# Fitting a nanobody to a bS18 acetyltransferase

The site offered aromatic and aliphatic side chains interspersed with acidic and basic ones, so a binder had to cover greasy surface without stranding polar groups. The target was [ribosomal protein bS18]-alanine N-acetyltransferase from an unclassified Candidatus Epulonipiscium, possibly one domain of it. All structures and binding outcomes here were computed predictions, not measurements.

Target: MIIRKALEIDVDEIAEIEKNTFTLPWNKKEILQDLNNPIATYFVAVEDNKVVGYIGYWLVVGEASITSLAVREEYRQKGVAKTLLEKVLLTLKNNSAEFILLEVRVSNTIAQKLYTNFGFVEIAIRKNYYELPKEDAIVMKFKFLKEHTKYA

Starting nanobody: QVQLVESGGGLVQAGGSLRLSCAASGADFFSTIATWFRQAPGKEREFVAAVGKYGDSATYLPSVKGRFTISRDNAKNTVYLQMSSLKPEDTAVYYCGGRGPRAPASYESFVYWGQGTQVTVSS

Numbering runs sequentially along each chain, not by an antibody scheme. Mutations were always made in the nanobody's parent sequence, the best design up to that point.

## 1. Positions 50, 98 and 99

The first candidate combined A to H at position 50, G to I at position 98 and R to L at position 99. A50 had rested on target I39 and G98 had grazed target W58. R99 had packed against target W58 and S65, hydrogen-bonded to the I66 backbone and formed a salt bridge with E103.

It scored far below the parent, with no reliable pose. Crowding or lost polar bonds might have been responsible.

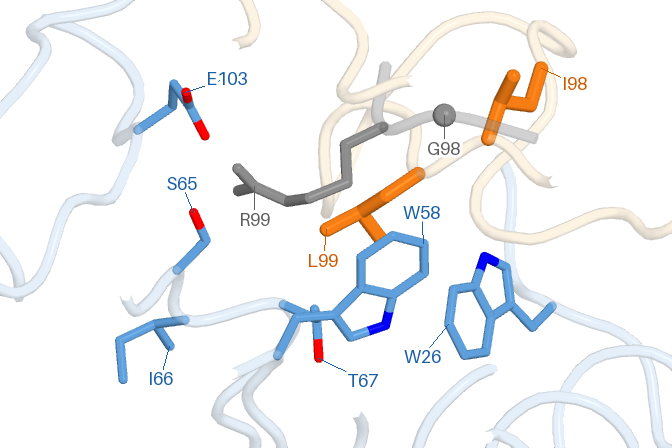
R to L at position 99 and G to I at position 98 near target W58 and E103, with old side chains gray, new ones orange and target residues blue. Dashes in these pictures mark polar contacts in a single prediction; the text goes by what most predictions agree on, which may be fewer bonds.

## 2. Positions 32, 101 and 105

The mutations were T to Q at position 32, P to R at position 101 and A to S at position 105. T32 had brushed target E63, S65 and E103, P101 had packed on target Y129 and Y130, and A105 had skimmed target R105 and Y130.

This was a better predicted binder and became the parent. In a shifted pose, Q32 hydrogen-bonded to target E103, R101 and S105 made no lasting contact, and binder V111 left target W58. Glutamine's longer reach may have helped, although it was not tested alone.

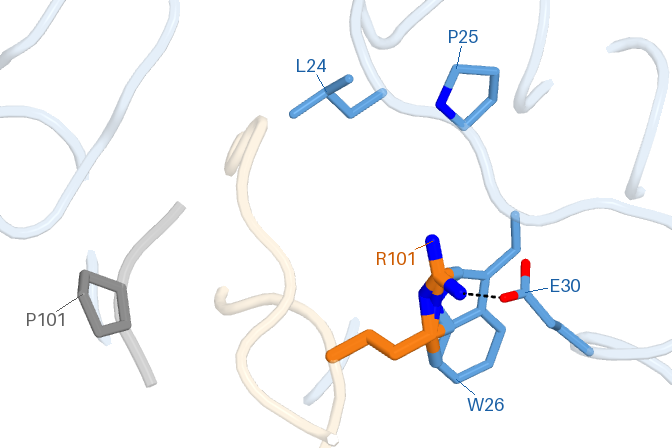
P to R at position 101 near target W26 and E30, with the old binder overlaid on the new pose.

## 3. Positions 35, 52 and 101

Next came T to V at position 35, G to Y at position 52 and R to M at position 101. T35 had packed on target W58, G52 had grazed target V60 and E63, and R101 had lacked a steady partner.

A much weaker binder was expected, and no convincing pose emerged. Tyrosine may not have fitted in glycine's place.

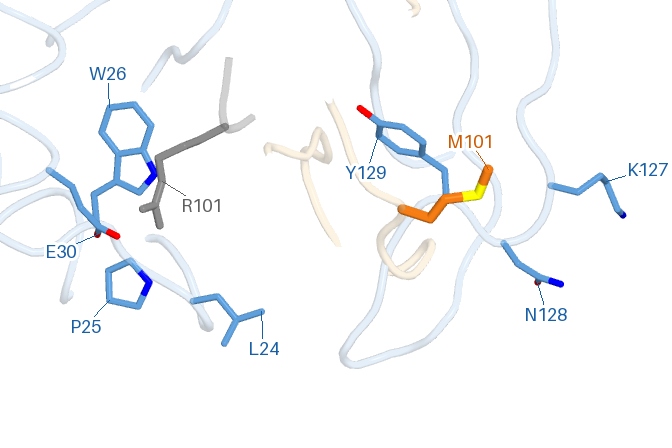
R to M at position 101 near target W26 and Y129, with the variant overlaid on the earlier pose.

## 4. Positions 98, 102 and 103

This candidate carried G to E at position 98, R to I at position 102 and A to V at position 103. G98 and A103 had lightly touched target W58 and Y130, respectively. R102 had paired with target E18 and lain against F22 and W26.

It scored about level with the parent, which stayed. The pose moved, E98 approached the like-charged target E103, and neither I102 nor V103 held a contact. The salt bridge was apparently dispensable.

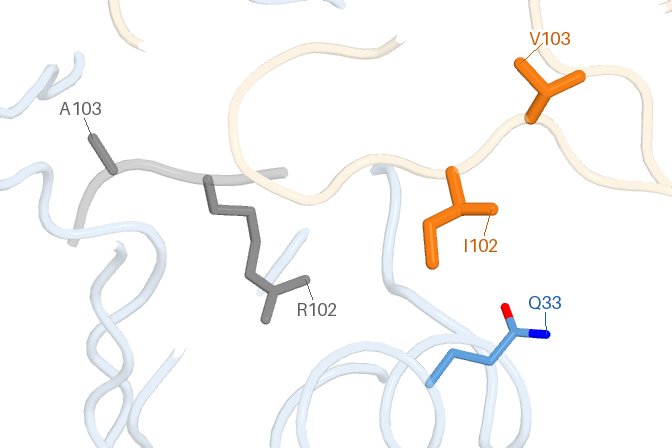
R to I at position 102 and A to V at position 103 with target Q33, the old binder overlaid on the new pose.

## 5. Positions 33, 52 and 102

I to V at position 33 accompanied G to N at position 52 and R to E at position 102. I33 had covered target W58, V60 and E63, G52 had skimmed the last two, and R102 had engaged target E18, F22 and W26.

The result was a far poorer predicted binder that could not be placed confidently. Reduced packing, crowding at 52 or repulsion from target E18 could each have contributed.

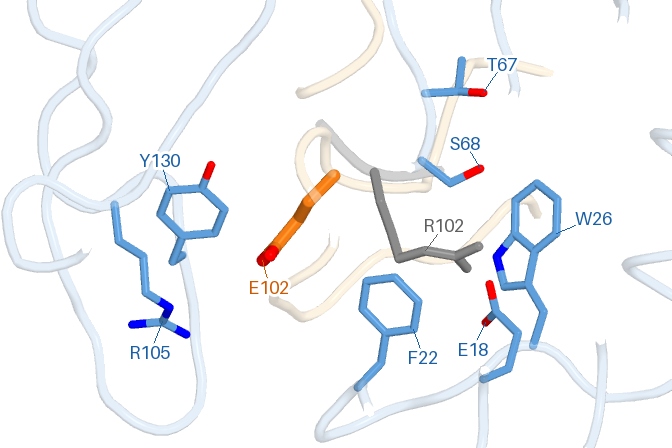
R to E at position 102 near target E18, F22 and W26.

## 6. Position 98

G to E at position 98 was tried alone, replacing a glycine at the edge of target W58.

The mutation was predicted to destabilize the complex. Yet target R126 gained a salt bridge from E98 and a backbone hydrogen bond with binder F29, so the contacts did not explain the loss.

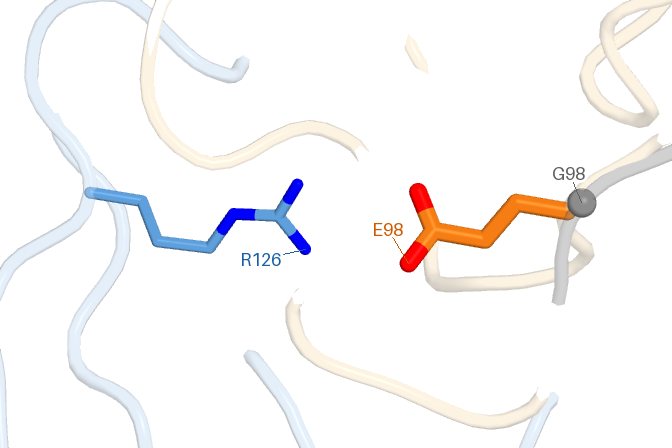
G to E at position 98 with target R126.

## 7. Position 104

P to G at position 104 replaced a CDR3 proline with no consistent target contact.

Predicted binding was essentially unchanged, and the parent was kept. In the adjusted pose, G104 grazed target R105 and binder Q32 packed on target E103. Rigidity here seemed to matter little.

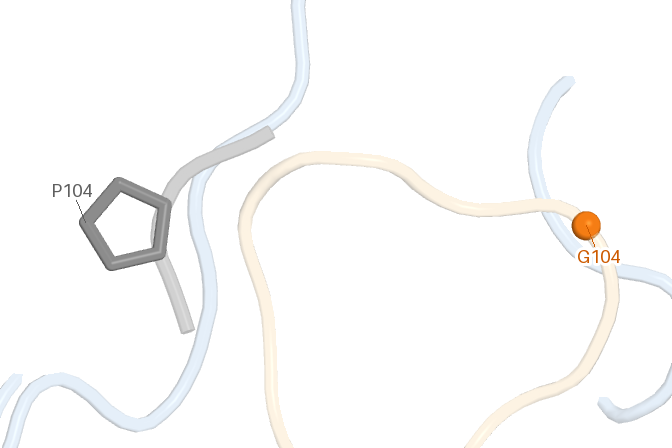
P to G at position 104, the old binder overlaid on the new pose, with no target residue close enough to draw.

## 8. Positions 106, 107 and 108

The mutations were S to E at position 106, Y to H at position 107 and E to Y at position 108. S106 had held no contact, and the other two had brushed target L24.

The candidate scored below the parent. After a pose shift, E106 grazed target F22, H107 packed against it, and Y108 lay on target S68 and L69 while hydrogen-bonding to Y115. These added contacts left the decline unexplained.

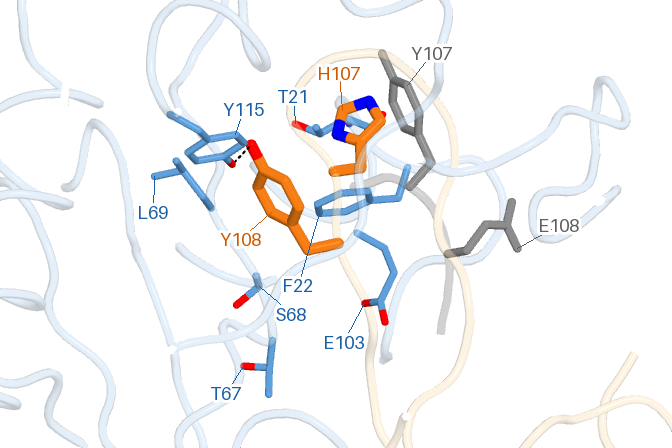
Y to H at position 107 and E to Y at position 108 near target F22, L69 and Y115, the old binder overlaid on the new pose.

## 9. Position 53

K to G at position 53 removed a CDR2 side chain from a residue with a backbone hydrogen bond to target E63.

This candidate was expected to be a stronger binder and was carried forward. The backbone bond survived a pose shift, although binder Q32 lost its bond to target E103. Target R126 gained a salt bridge with binder D28 and a backbone hydrogen bond with binder F30. Removing the lysine probably let CDR1 settle against that arginine.

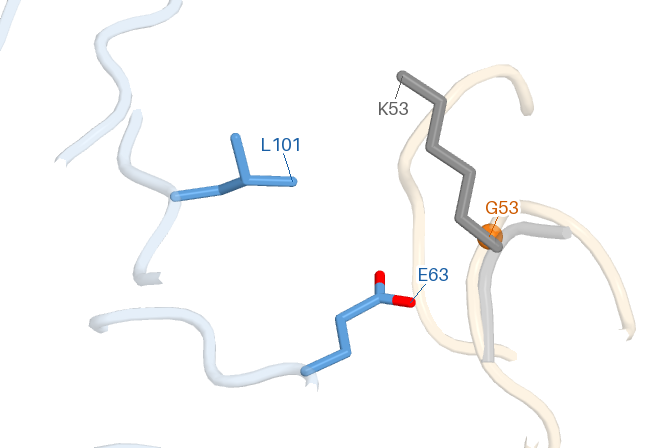
K to G at position 53 near target E63 and L101.

## 10. Positions 31, 35 and 50

S to V at position 31 joined T to S at position 35 and A to L at position 50. S31 had skimmed target L101 and R126, while T35 and A50 had packed on target W58 and I39, respectively.

The set was predicted to destabilize the complex severely and gave no dependable pose. As with histidine earlier, position 50 may have lacked room, but neither mutation was isolated.

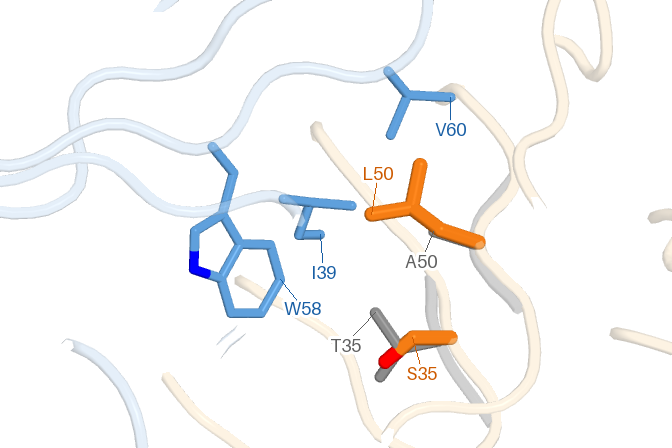
A to L at position 50 and T to S at position 35 near target I39 and W58, the variant overlaid on the earlier pose.

## 11. Positions 28, 35 and 103

This candidate had D to E at position 28, T to L at position 35 and A to V at position 103. D28 had held target R126 by a salt bridge and a backbone hydrogen bond, T35 had touched target W58, and A103 had been free.

It scored much like the parent and was not adopted. The pose shifted and E28 only grazed target R126, while L35 packed on target I39 and W58, and V103 on Y130. Hydrophobic gains perhaps offset the polar losses.

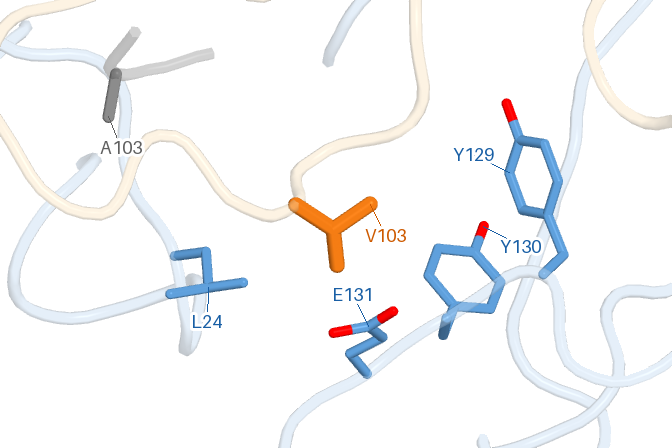
A to V at position 103 near target Y129 and Y130, the old binder overlaid on the new pose.

## 12. Position 102

R to F at position 102 replaced an arginine that had paired with target E18 and rested on F22.

No clear change in binding was predicted, so the parent remained. F102 found target Y130 in a shifted pose, suggesting that this loop could trade one contact for another.

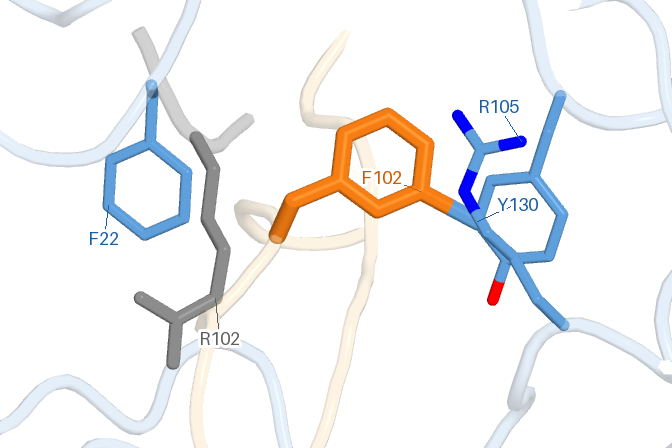
R to F at position 102 near target F22 and Y130, the old binder overlaid on the new pose.

## 13. Position 99

The mutation was R to P at position 99. The arginine had packed on and hydrogen-bonded to target S65, and formed a salt bridge with E103.

Proline was predicted to stabilize the complex, making this the new parent. The pose shifted, P99 packed on target W58 and S65, binder Q32 regained its bond to target E103, and binder R102 reached target W26. Binder D56 also neared the like-charged target E63. The compact ring plausibly suited the tryptophan surface while freeing the glutamate for Q32.

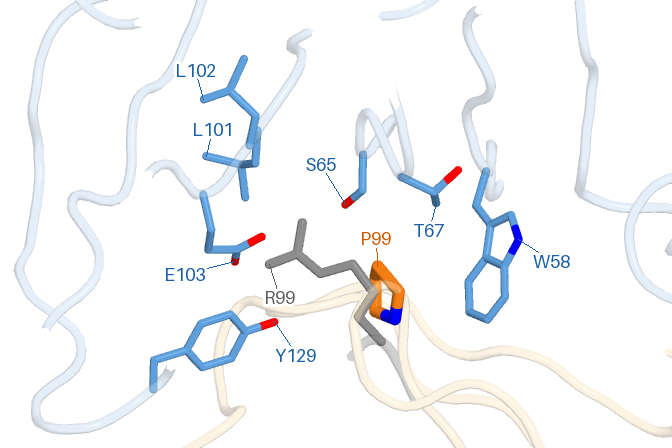
R to P at position 99 near target W58, S65 and E103.

## 14. Position 55

G to L at position 55 added bulk to a CDR2 residue without a steady partner.

The candidate scored on a par with the parent, which was retained. In a new pose, L55 packed on target G62, E63 and F99 and made a backbone bond to E63. Binder D28, F30 and Q32 lost polar links to the target while S31 and Y54 gained some, in what looked like an even trade.

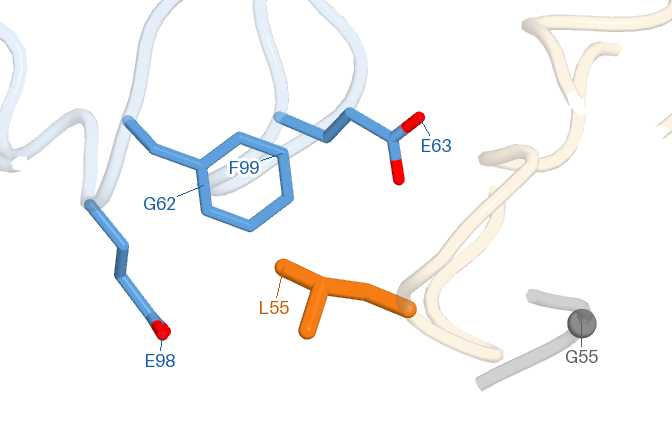
G to L at position 55 near target E63 and F99, the old binder overlaid on the new pose.

## 15. Position 53

G to N at position 53 put a side chain back on the residue whose backbone bonded to target E63.

It was a poorer predicted binder. N53 kept that bond, added another and packed on target L101, but binder F30 and Q32 lost contacts with target R126. Like lysine, asparagine may have kept CDR1 from seating well.

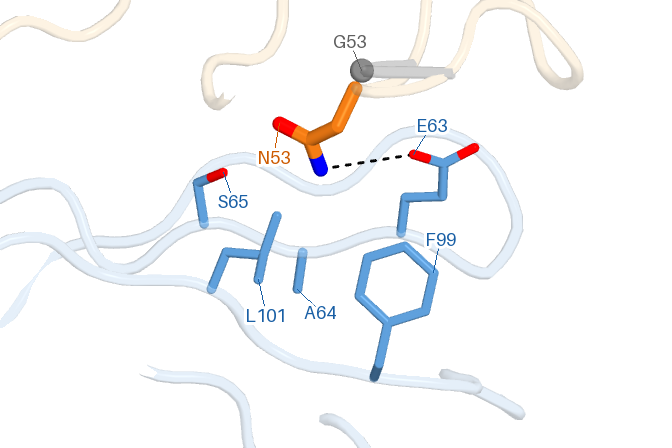
G to N at position 53 near target E63 and L101.

## 16. Positions 55, 102 and 108

G to L at position 55 returned with R to L at position 102 and E to S at position 108. Only R102 had held steady contacts, packing on target W26 and hydrogen-bonding to Y42.

Expected binding was about the same, leaving the parent in place. The pose moved, L55 repeated its earlier contacts, L102 lay on target Y129 and Y130, and S108 stayed free. Binder F30 lost its bond to target R126, so gains and losses may again have balanced.

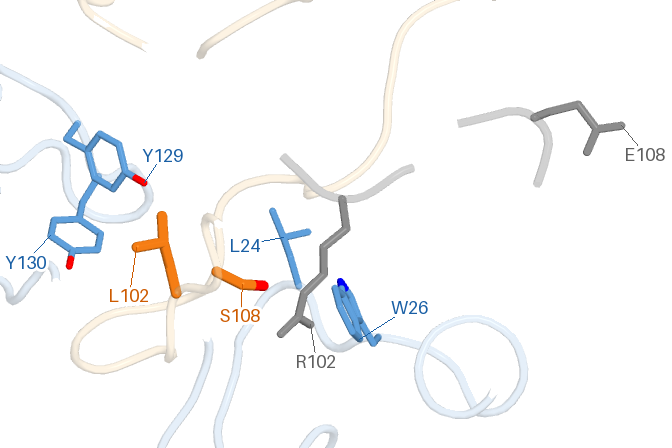
R to L at position 102 and E to S at position 108 near target W26 and Y130, the old binder overlaid on the new pose.

## 17. Position 35

T to R at position 35 lengthened and charged a side chain that had packed on target W58.

This candidate scored far below the parent. R35 still touched W58, but binder F37 left target N37 and binder P99 left target S65. A long cation probably fitted poorly in this hydrophobic patch, where leucine had been tolerated alongside other mutations.

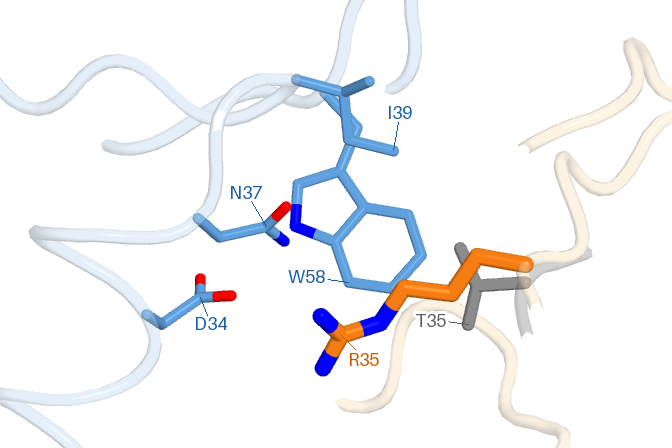
T to R at position 35 near target N37, I39 and W58.

## 18. Position 98

G to K at position 98 replaced the glycine that had skimmed target W58.

A weaker binder was expected. K98 also just grazed W58, and as the pose shifted, binder R102 reached target L24 while P99 left target S65. Since either charge scored lower when introduced alone, glycine may have suited the loop's shape.

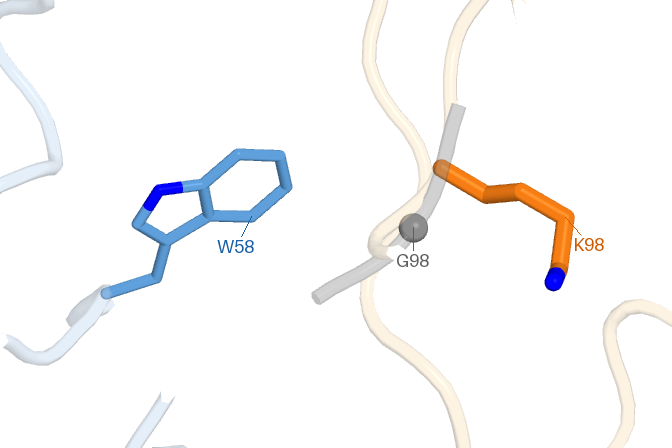
G to K at position 98 beside target W58.

## What the predictions favored

Candidate 13 was the best overall, a far better predicted binder than the start, with a confidently modelled interface. It carried T to Q at position 32, K to G at position 53, R to P at position 99, P to R at position 101 and A to S at position 105.

Final nanobody: QVQLVESGGGLVQAGGSLRLSCAASGADFFSQIATWFRQAPGKEREFVAAVGGYGDSATYLPSVKGRFTISRDNAKNTVYLQMSSLKPEDTAVYYCGGPGRRAPSSYESFVYWGQGTQVTVSS

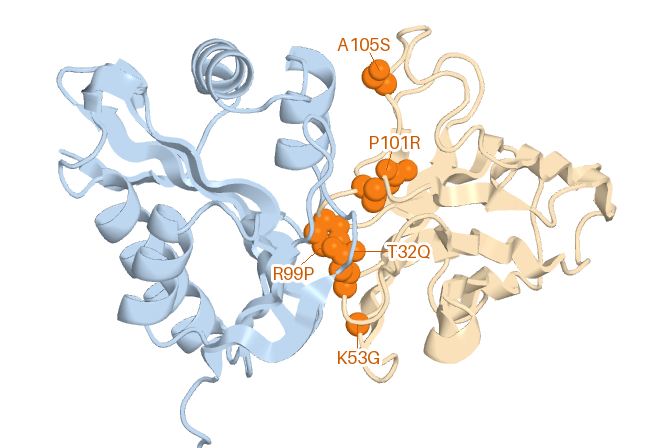
The final complex, with the target pale blue, the binder pale orange and side chains that differ from the start as orange spheres.

The predictions favored uncharged side chains around target W58, supplied by binder I33, T35 and P99, with binder F47 and A50 covering target I39. Beside this core, the final design used an acid and hydrogen-bonding groups, binder D28, F30's backbone and S31, to hold target R126, while the amide of binder Q32 reached target E103 and Y129. Glycine was preferred at binder position 53, where a backbone bond to target E63 sufficed. Binder positions 55, 102 and 104 tolerated substitution without predicted gain.

The predictions disfavored arginine at binder position 35, a lone added charge at 98, and lysine or asparagine at 53. Larger residues at 50 and 52 were also suspect, though they appeared only in combinations.